Mutating a nanobody against a Roadblock/LC7 domain protein

The target is a bacterial Roadblock/LC7 domain-containing protein: MRRTDLPEFVGALEAPVERFAREAGLRLVLLINESGQVLAQRGFARALDVMGVASLGAGIQASSQALAVMLGERGFSHLHQGGAASQVFIGPFRTPAENLIVIAVFGEDSSLGLVQVFFGEFTGEVSRLPGWSAVRPTSDARAFERDLNAGLENLFGGASA

The starting nanobody, numbered sequentially along its chain: QVQLQESGGGLVQPGGSLRLSCAASGDVSSILAVGWYRQSPGKQRELVATISSRGTTYHVYSVKGRFTISRENAKNAWYLQMNSLKPEDTGVYYCHAVLRSRPRSWGQGTQVTVSS

Backbone model:
Amino acid sequence: MRRTDLPEFVGALEAPVERFAREAGLRLVLLINESGQVLAQRGFARALDVMGVASLGAGIQASSQALAVMLGERGFSHLHQGGAASQVFIGPFRTPAENLIVIAVFGEDSSLGLVQVFFGEFTGEVSRLPGWSAVRPTSDARAFERDLNAGLENLFGGASA
Amino acid sequence: QVQLQESGGGLVQPGGSLRLSCAASGDVSSILAVGWYRQSPGKQRELVATISSRGTTYHVYSVKGRFTISRENAKNAWYLQMNSLKPEDTGVYYCHAVLRSRPRSWGQGTQVTVSS
């Protein structure tokens, strides 16, 4: 049985993520799976900062989903947290292979409304990418470990410890 | 540079309807999104609805189902159809354009008053 090589498919995510970051005016965008594995990124971050944000974002989304279930909901559409200098948007969405999560950081150059609009366009674009039917869900533990190591090498070239 | 001009405000009774218009001139091809914002007396300006250049929309919860943002590409015009108006919808409504090059562009505002 043939599967799409993960590094090649991750490359197809780069253009949608770049477009989302640019059009919505985002300082940082992470596309992650529910386990916190980073699939694509735009914006400036050190490897340690990225791993921390992804891990915390996955945990926050899991807690949000658990709360939604307790309230009789299928899930919340997104989470938005405002700080003094930055705002964070956490948006779950479905793809043909698995649920994914966007973590977007923005400031005064954007707004929740702009992020929401371009998030909708981004998730539509990602869901329509060719090749999803051959992609194995990244929740596989062995695949996750390989993808994490490869992603860190591609982004930071041995900066991980 | 983009210039924005709002129109269509006025006095209306609760339950009534208004249609706001926003006409753009200048470098309109640089517009990525247009939003409607409102400012109620004593409050800060708040988002009402947004539409992207590709037609994707977002409406805040308090107006969802009552207000509809739309665009007419041929006229470089955007609209906010406001139905089932309530007194809390009273305020100055502003059109706002997000440009590819930033900065943002704002209209001068149009007054909407909902009272009996």
């Amino acid at each position: 049985m043939r599967r799409t090589d993960l590094p090649e498919f991750v490359g197809a995510l780069e253009a949608p993520v770049e477009r989302f970051a640019r059009e919505a005016g985002l300082r940082l965008v992470l596309l992650i799976n529910e386990s916190g594995q980073v699939l694509a990124q735009r914006g400036f971050a050190r490897a340690l900062d990225v791993m921390g944000v992804a891990s915390l974002g996955a945990g926050i989304q899991a807690s949000s989903q658990a709360l939604a279930v307790m309230l009789g909901e299928r899930g919340f559409s997104h989470l938005h947290q405002g700080g003094a200098a930055s705002q964070v948007f956490i948006g779950p969405f479905r793809t043909p292979a698995e649920n994914l999560i966007v973590i977007a950081v923005f400031g005064e150059d954007s707004s929740l409304g702009l992020v929401q609009v371009f998030f909708g366009e981004f998730t539509g674009e990602v869901s329509r990418l060719p090749g999803w039917s051959a992609v194995r869900p990244t929740s596989d533990a062995r695949a996750f470990e390989r993808d994490l190591n490869a992603g860190l090498e591609n982004l930071f070239g041995g900066a991980s410890a | 540079q983009v210039q924005l001009q709002e129109s269509g405000g006025g006095l209306v009774q609760p339950g009534g309807s208004l249609r706001l218009s926003c006409a753009a001139s200048g470098d309109v091809s640089s517009i990525l999104a247009v939003g409607w914002y409102r400012q109620s007396p004593g409050k800060q300006r708040e988002l009402v609805a947004t539409i992207s250049s590709r037609g994707t929309t977002y409406h805040v919860y308090s107006v969802k189902g009552r207000f509809t943002i739309s665009r007419e590409n041929a006229k470089n015009a955007w609209y906010l159809q406001m139905n089932s108006l309530k007194p809390e919808d009273t305020g100055v409504y502003y059109c706002h354009a997000v440009l590819r090059s930033r900065p943002r562009s704002w209209g001068q505002g149009t007054q909407v008053t909902v009272s009996s």

All structures and binding effects here are model predictions, and experiments might show something different.

The binder with Leu32Ile+Ser52Pro is a weaker predicted hit than the running best, here the starting design. In CDR1, Ile32 keeps leucine's contact with target Glu23 and adds Phe118. In CDR2, Pro52 trades target Phe118 for Val117 and lacks the hydroxyl to hydrogen-bond with Glu121. Binder Arg54 also loses its salt bridge to Glu121, which probably outweighs small gains elsewhere.

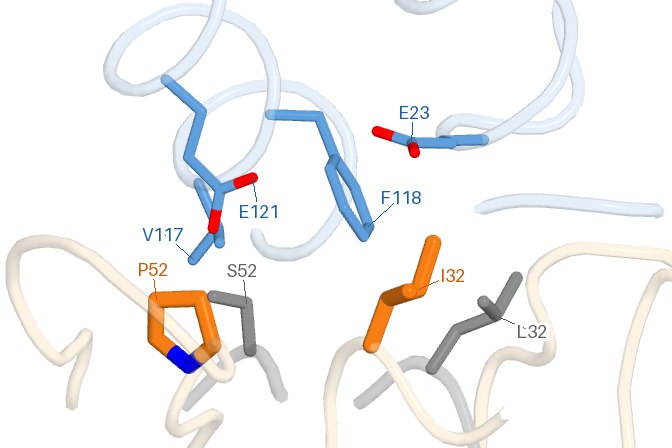
Ser52Pro and Leu32Ile near target Glu23, Val117, Phe118 and Glu121, with old side chains gray, new ones orange and target residues blue. These views use one predicted model apiece and draw its polar contacts as dashes; a bond that most other predictions lack is treated as absent in the text.

With Gly55Arg+Val98Ala, binding is expected to increase. Position 55 in CDR2 makes no lasting contact either way, and the smaller Ala98 in CDR3 still rests against target Leu114, so the contacts do not explain the gain. This design becomes the running best.

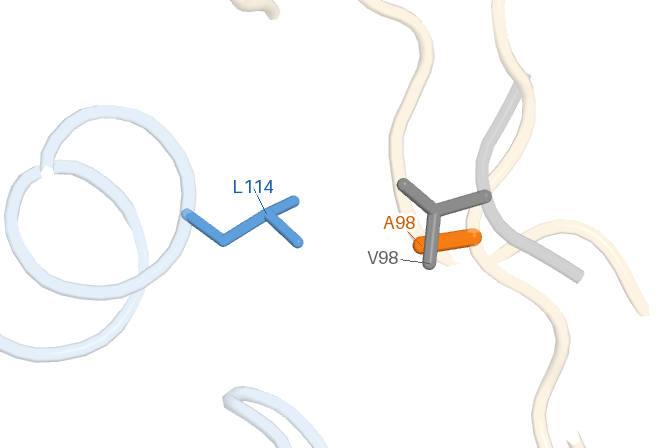
Val98Ala beside target Leu114.

In simulations, the Leu32Val+Ser52Leu variant binds far less favorably than the running best, with no reliable placement on the target. Binder Leu32 only grazes the target, but Ser52 lies against its Val117 and Phe118 and hydrogen-bonds to Glu121. Leucine, like proline, cannot supply that side-chain bond, a plausible cause.

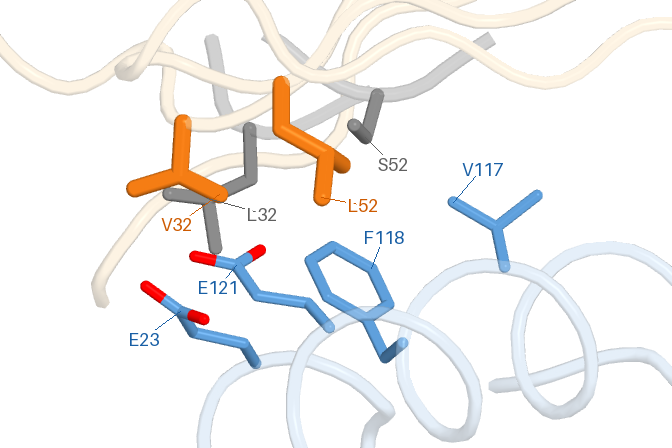
Ser52Leu and Leu32Val near target Glu23, Val117, Phe118 and Glu121.

In this model, Ala33Lys+Arg54His+Ala98Ser appears to leave the binder much worse at binding, and its position is uncertain. The alanines touched target Phe118 and Leu114, greasy surfaces that offer little to a charge or a hydroxyl. Shorter, mostly neutral histidine is also unlikely to replace Arg54's salt bridges to target Glu23 and Glu121. Any of the three could be responsible.

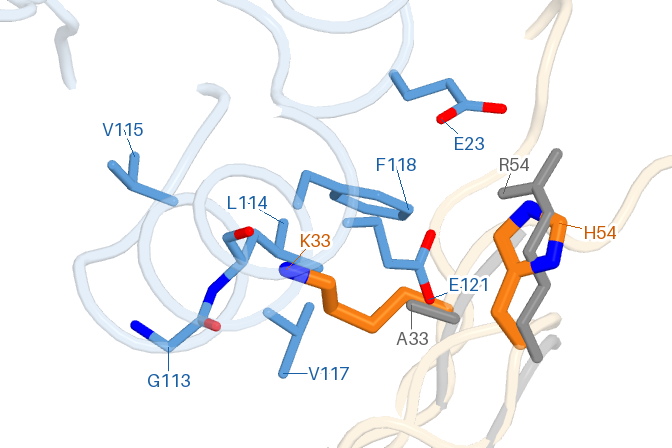
Ala33Lys and Arg54His, laid onto the earlier design's pose, near target Glu23, Phe118 and Glu121.

The predicted grip of the Arg54His+Tyr58Trp variant loosens sharply. His54 still touches target Glu121 but forms neither salt bridge, and binder Ser52 slips off Val117 and Phe118. The larger Trp58 in CDR2 keeps target Gln116 and adds Gly113, while binder Arg102 gains a salt bridge to Asp109. These additions apparently cannot make up for the losses.

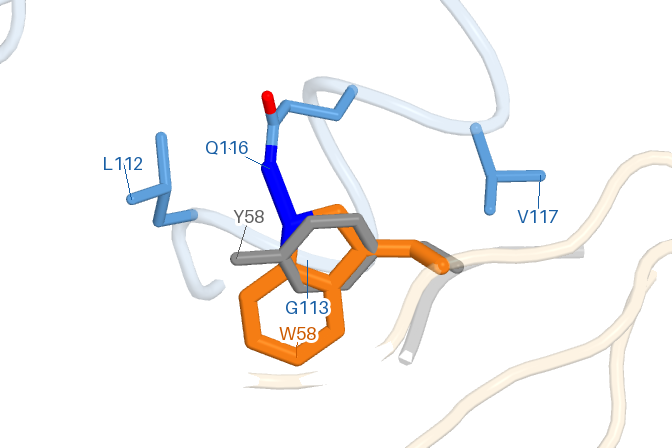
Tyr58Trp near target Leu112, Gly113, Gln116 and Val117.

The binder with Leu32Tyr+Arg54Asn+Arg104Lys is a far weaker predicted hit, without a dependable bound arrangement. Asn54 has no charge to offer the two target glutamates. Tyr32 adds bulk near target Glu23 and Phe118, and Lys104 in CDR3 stays positive but replaces an arginine that hydrogen-bonded to the backbone of target Glu108. The lost charge is a suspect, though not an isolated one.

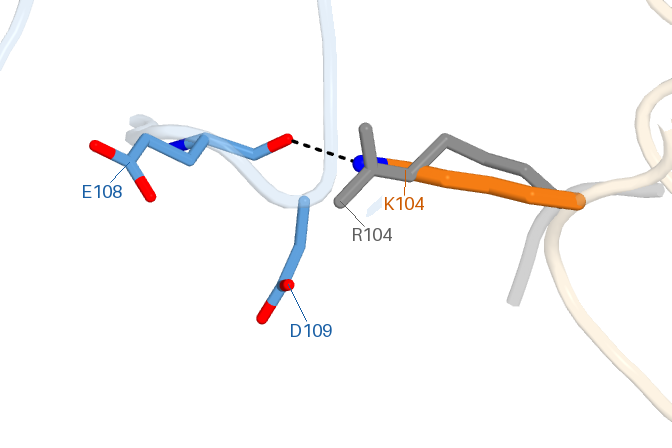
Arg104Lys near target Glu108 and Asp109.

Once Thr50Ser+Tyr58Asn is introduced, binding is expected to fall steeply, and no convincing complex emerges. Thr50 in CDR2 sat against target Gly113 and Val117, and Tyr58 against Gln116. Removing a methyl group and an aromatic ring plausibly leaves this helix poorly covered.

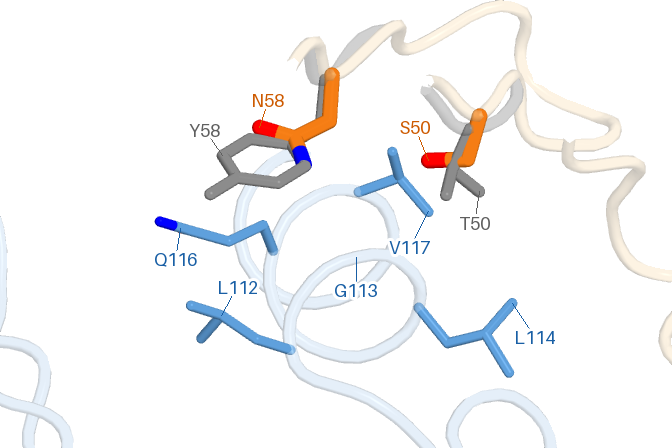
Tyr58Asn and Thr50Ser, laid onto the earlier design's pose, near target Gly113, Gln116 and Val117.

Simulations have the Ala33Leu+Arg104Tyr variant binding far less favorably, in no trustworthy orientation. Leucine suits target Phe118 chemically but may not fit where alanine did. Tyr104 gives up arginine's bond to the target Glu108 backbone or at least alters its donor, and removes a positive charge beside an acidic loop.

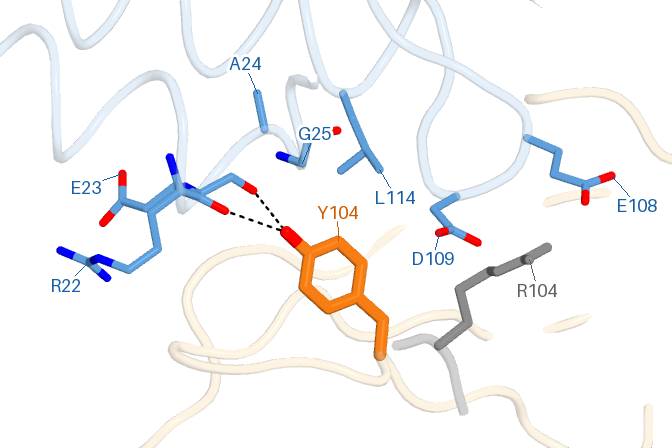
Arg104Tyr near target Glu108, Asp109 and Leu114.

Leu32Ile+Thr50Pro+Arg100Ser appears in the model to make binding much worse, leaving the docking unresolved. Binder Leu32 is peripheral, and Arg100 in CDR3 has no persistent partner. Suspicion therefore falls on Pro50, which replaces the threonine against target Gly113 and Val117 and may distort the binder's strand.

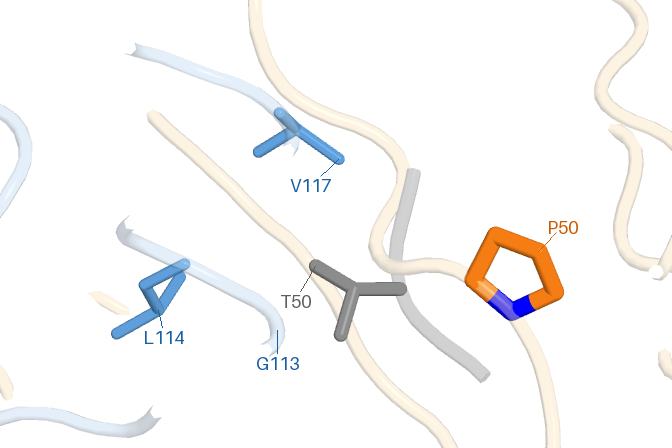
Thr50Pro, laid onto the earlier design's pose, near target Gly113, Leu114 and Val117.

The modelled grip of Leu32Phe+Tyr58Asn loosens greatly, with no clear binding position. Asn58 again removes the ring that met target Gln116, this time with Thr50 intact. That suggests the tyrosine matters, although the bulkier Phe32 may share the blame.

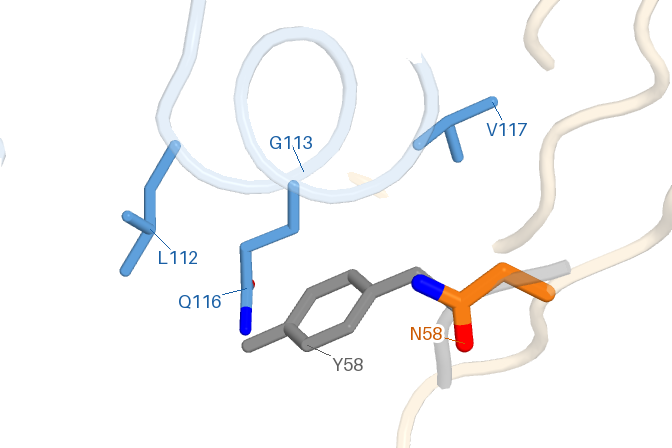
Tyr58Asn near target Leu112, Gly113, Gln116 and Val117.

The binder with Arg55Gly+Pro103Glu is a stronger predicted hit than the running best. Neither position 55 nor CDR3 position 103 holds a contact before or after, so any effect is presumably indirect, perhaps through loop shape. Reversing Gly55Arg in an improved design suggests that arginine is dispensable. The running best now carries Val98Ala+Pro103Glu.

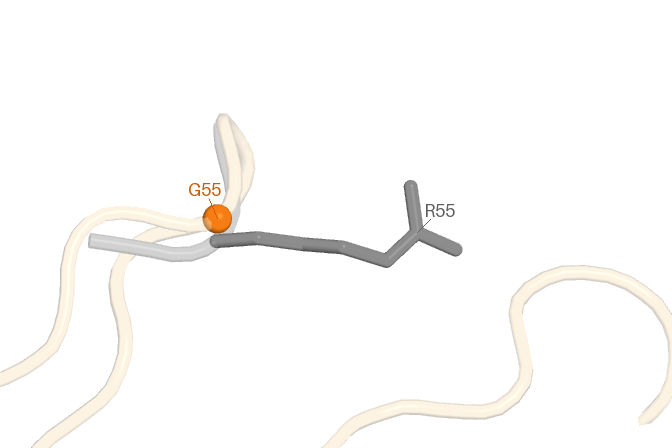
Arg55Gly, with no target residue close enough to draw.

For Ala33Ser+Arg102Trp, binding is expected to drop heavily, and the model cannot place the binder with confidence. Ser33 brings a hydroxyl to the contact with target Phe118. In CDR3, Arg102 only brushed target Arg22 and Gly25, but a rigid indole may fit there less easily than a flexible chain.

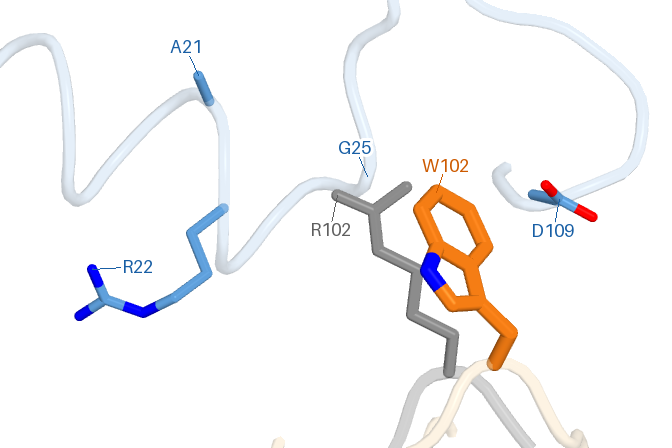
Arg102Trp, laid onto the earlier design's pose, near target Ala21, Arg22, Gly25 and Asp109.

In simulations, Tyr58Thr+Arg104Leu binds far less favorably than the running best. Thr58 keeps target Gln116 and adds Val117, while position 104 shifts its light touch from Asp109, Ser110 and Leu114 to Glu108 and Asp109. Binder Tyr37 and Arg102 even gain hydrogen bonds. The contacts do not explain the drop, though losing a ring and a positive charge might.

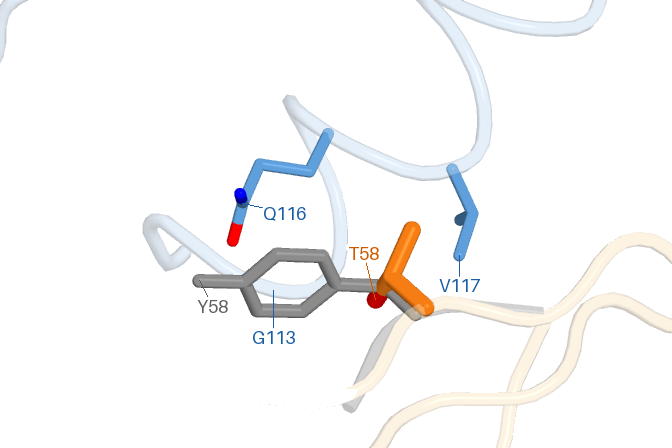
Tyr58Thr near target Gly113, Gln116 and Val117.

In this model, Leu32Phe+Tyr58Ala+Arg102Trp leaves the binder much worse at binding, with its placement in doubt. Ala58 removes most of the side chain that met target Gln116, while aromatic rings replace two lightly engaged binder residues. All three positions have changed in earlier poor designs, so the causes cannot be separated.

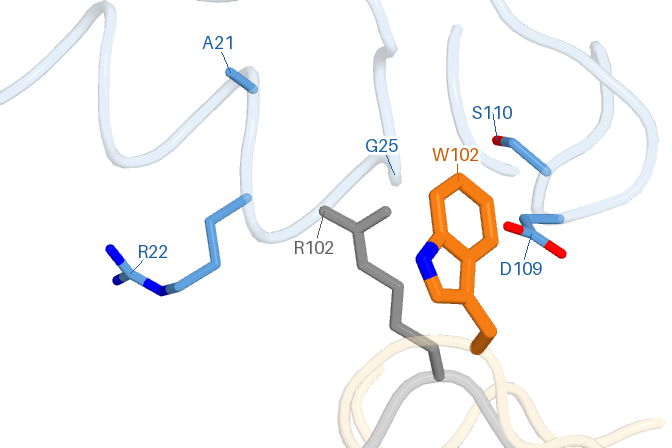
Arg102Trp, laid onto the earlier design's pose, near target Arg22, Gly25, Asp109 and Ser110.

The predicted grip of the Val34Met+Ala98Val+Arg100Tyr variant tightens. Met34 in CDR1 makes no sustained target contact, the restored Val98 meets target Leu114 as alanine did, and Tyr100 just reaches Glu23. Binder Leu32 settles against Phe118 as Ala33 leaves it, Tyr58 adds Gly113, and Arg102 hydrogen-bonds to the Glu23 backbone. The gain may reflect a subtle reseating, which no single mutation can claim. This design becomes the running best.

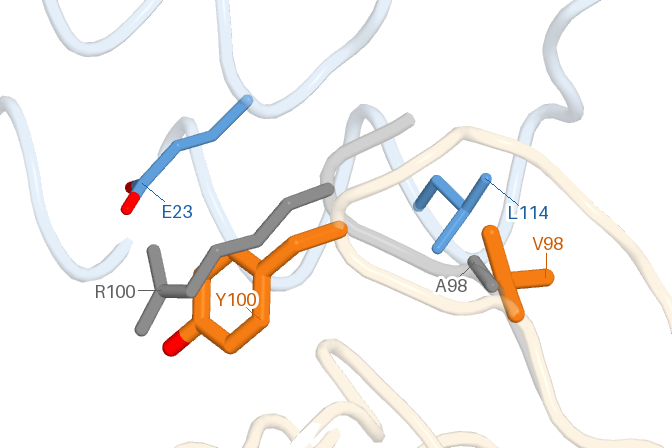
Ala98Val and Arg100Tyr near target Glu23 and Leu114.

The binder with Leu99Phe+Glu103Ala is a predicted hit comparable to the running best, which is kept. Neither CDR3 position engages the target steadily before or after, consistent with their tolerating these changes.

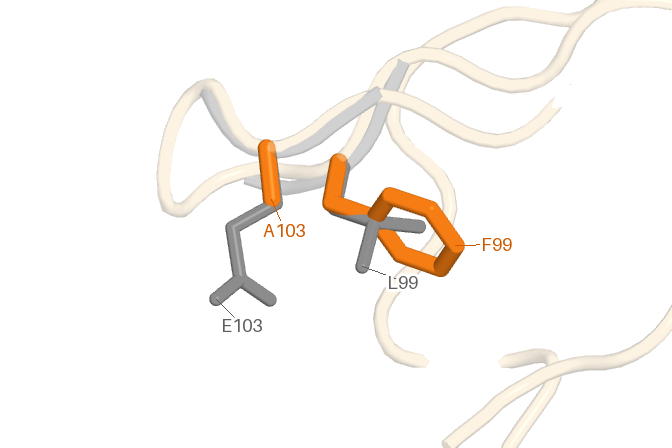
Leu99Phe and Glu103Ala, with no target residue close enough to draw.

The best design overall carries Val34Met+Arg100Tyr+Pro103Glu. It has a confidently modelled interface and is predicted to bind far better than the start: QVQLQESGGGLVQPGGSLRLSCAASGDVSSILAMGWYRQSPGKQRELVATISSRGTTYHVYSVKGRFTISRENAKNAWYLQMNSLKPEDTGVYYCHAVLYSRERSWGQGTQVTVSS

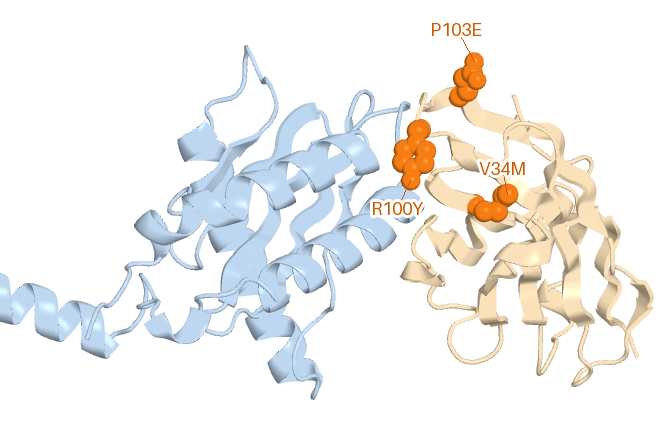
The final complex, with the target pale blue, the binder pale orange and side chains that differ from the start as orange spheres.

The predictions favor a binder whose CDR2 covers the target helix from Gly113 to Glu121. Target Glu121 takes hydrogen bonds from the small hydroxyl residues Ser52 and Thr56, and shares the long, positive Arg54 with Glu23. Binder Thr50 and Tyr58 cover target Gly113, Gln116 and Val117, Leu32 meets Phe118, and a small nonpolar residue at 98, valine or alanine, suits Leu114. Binder Arg102 and Arg104 bond to the target backbone at Glu23 and Asp109.

The predictions disfavor losing the hydroxyl at binder position 52 or the charge at 54, replacing Thr50, Tyr58 or Arg104, and adding bulk or polarity at 33 or bulk at 32 and 102. Because mutations always come in groups, these warnings are inferences. The predicted gains come from designs that leave the central contacts in place and vary the positions around them.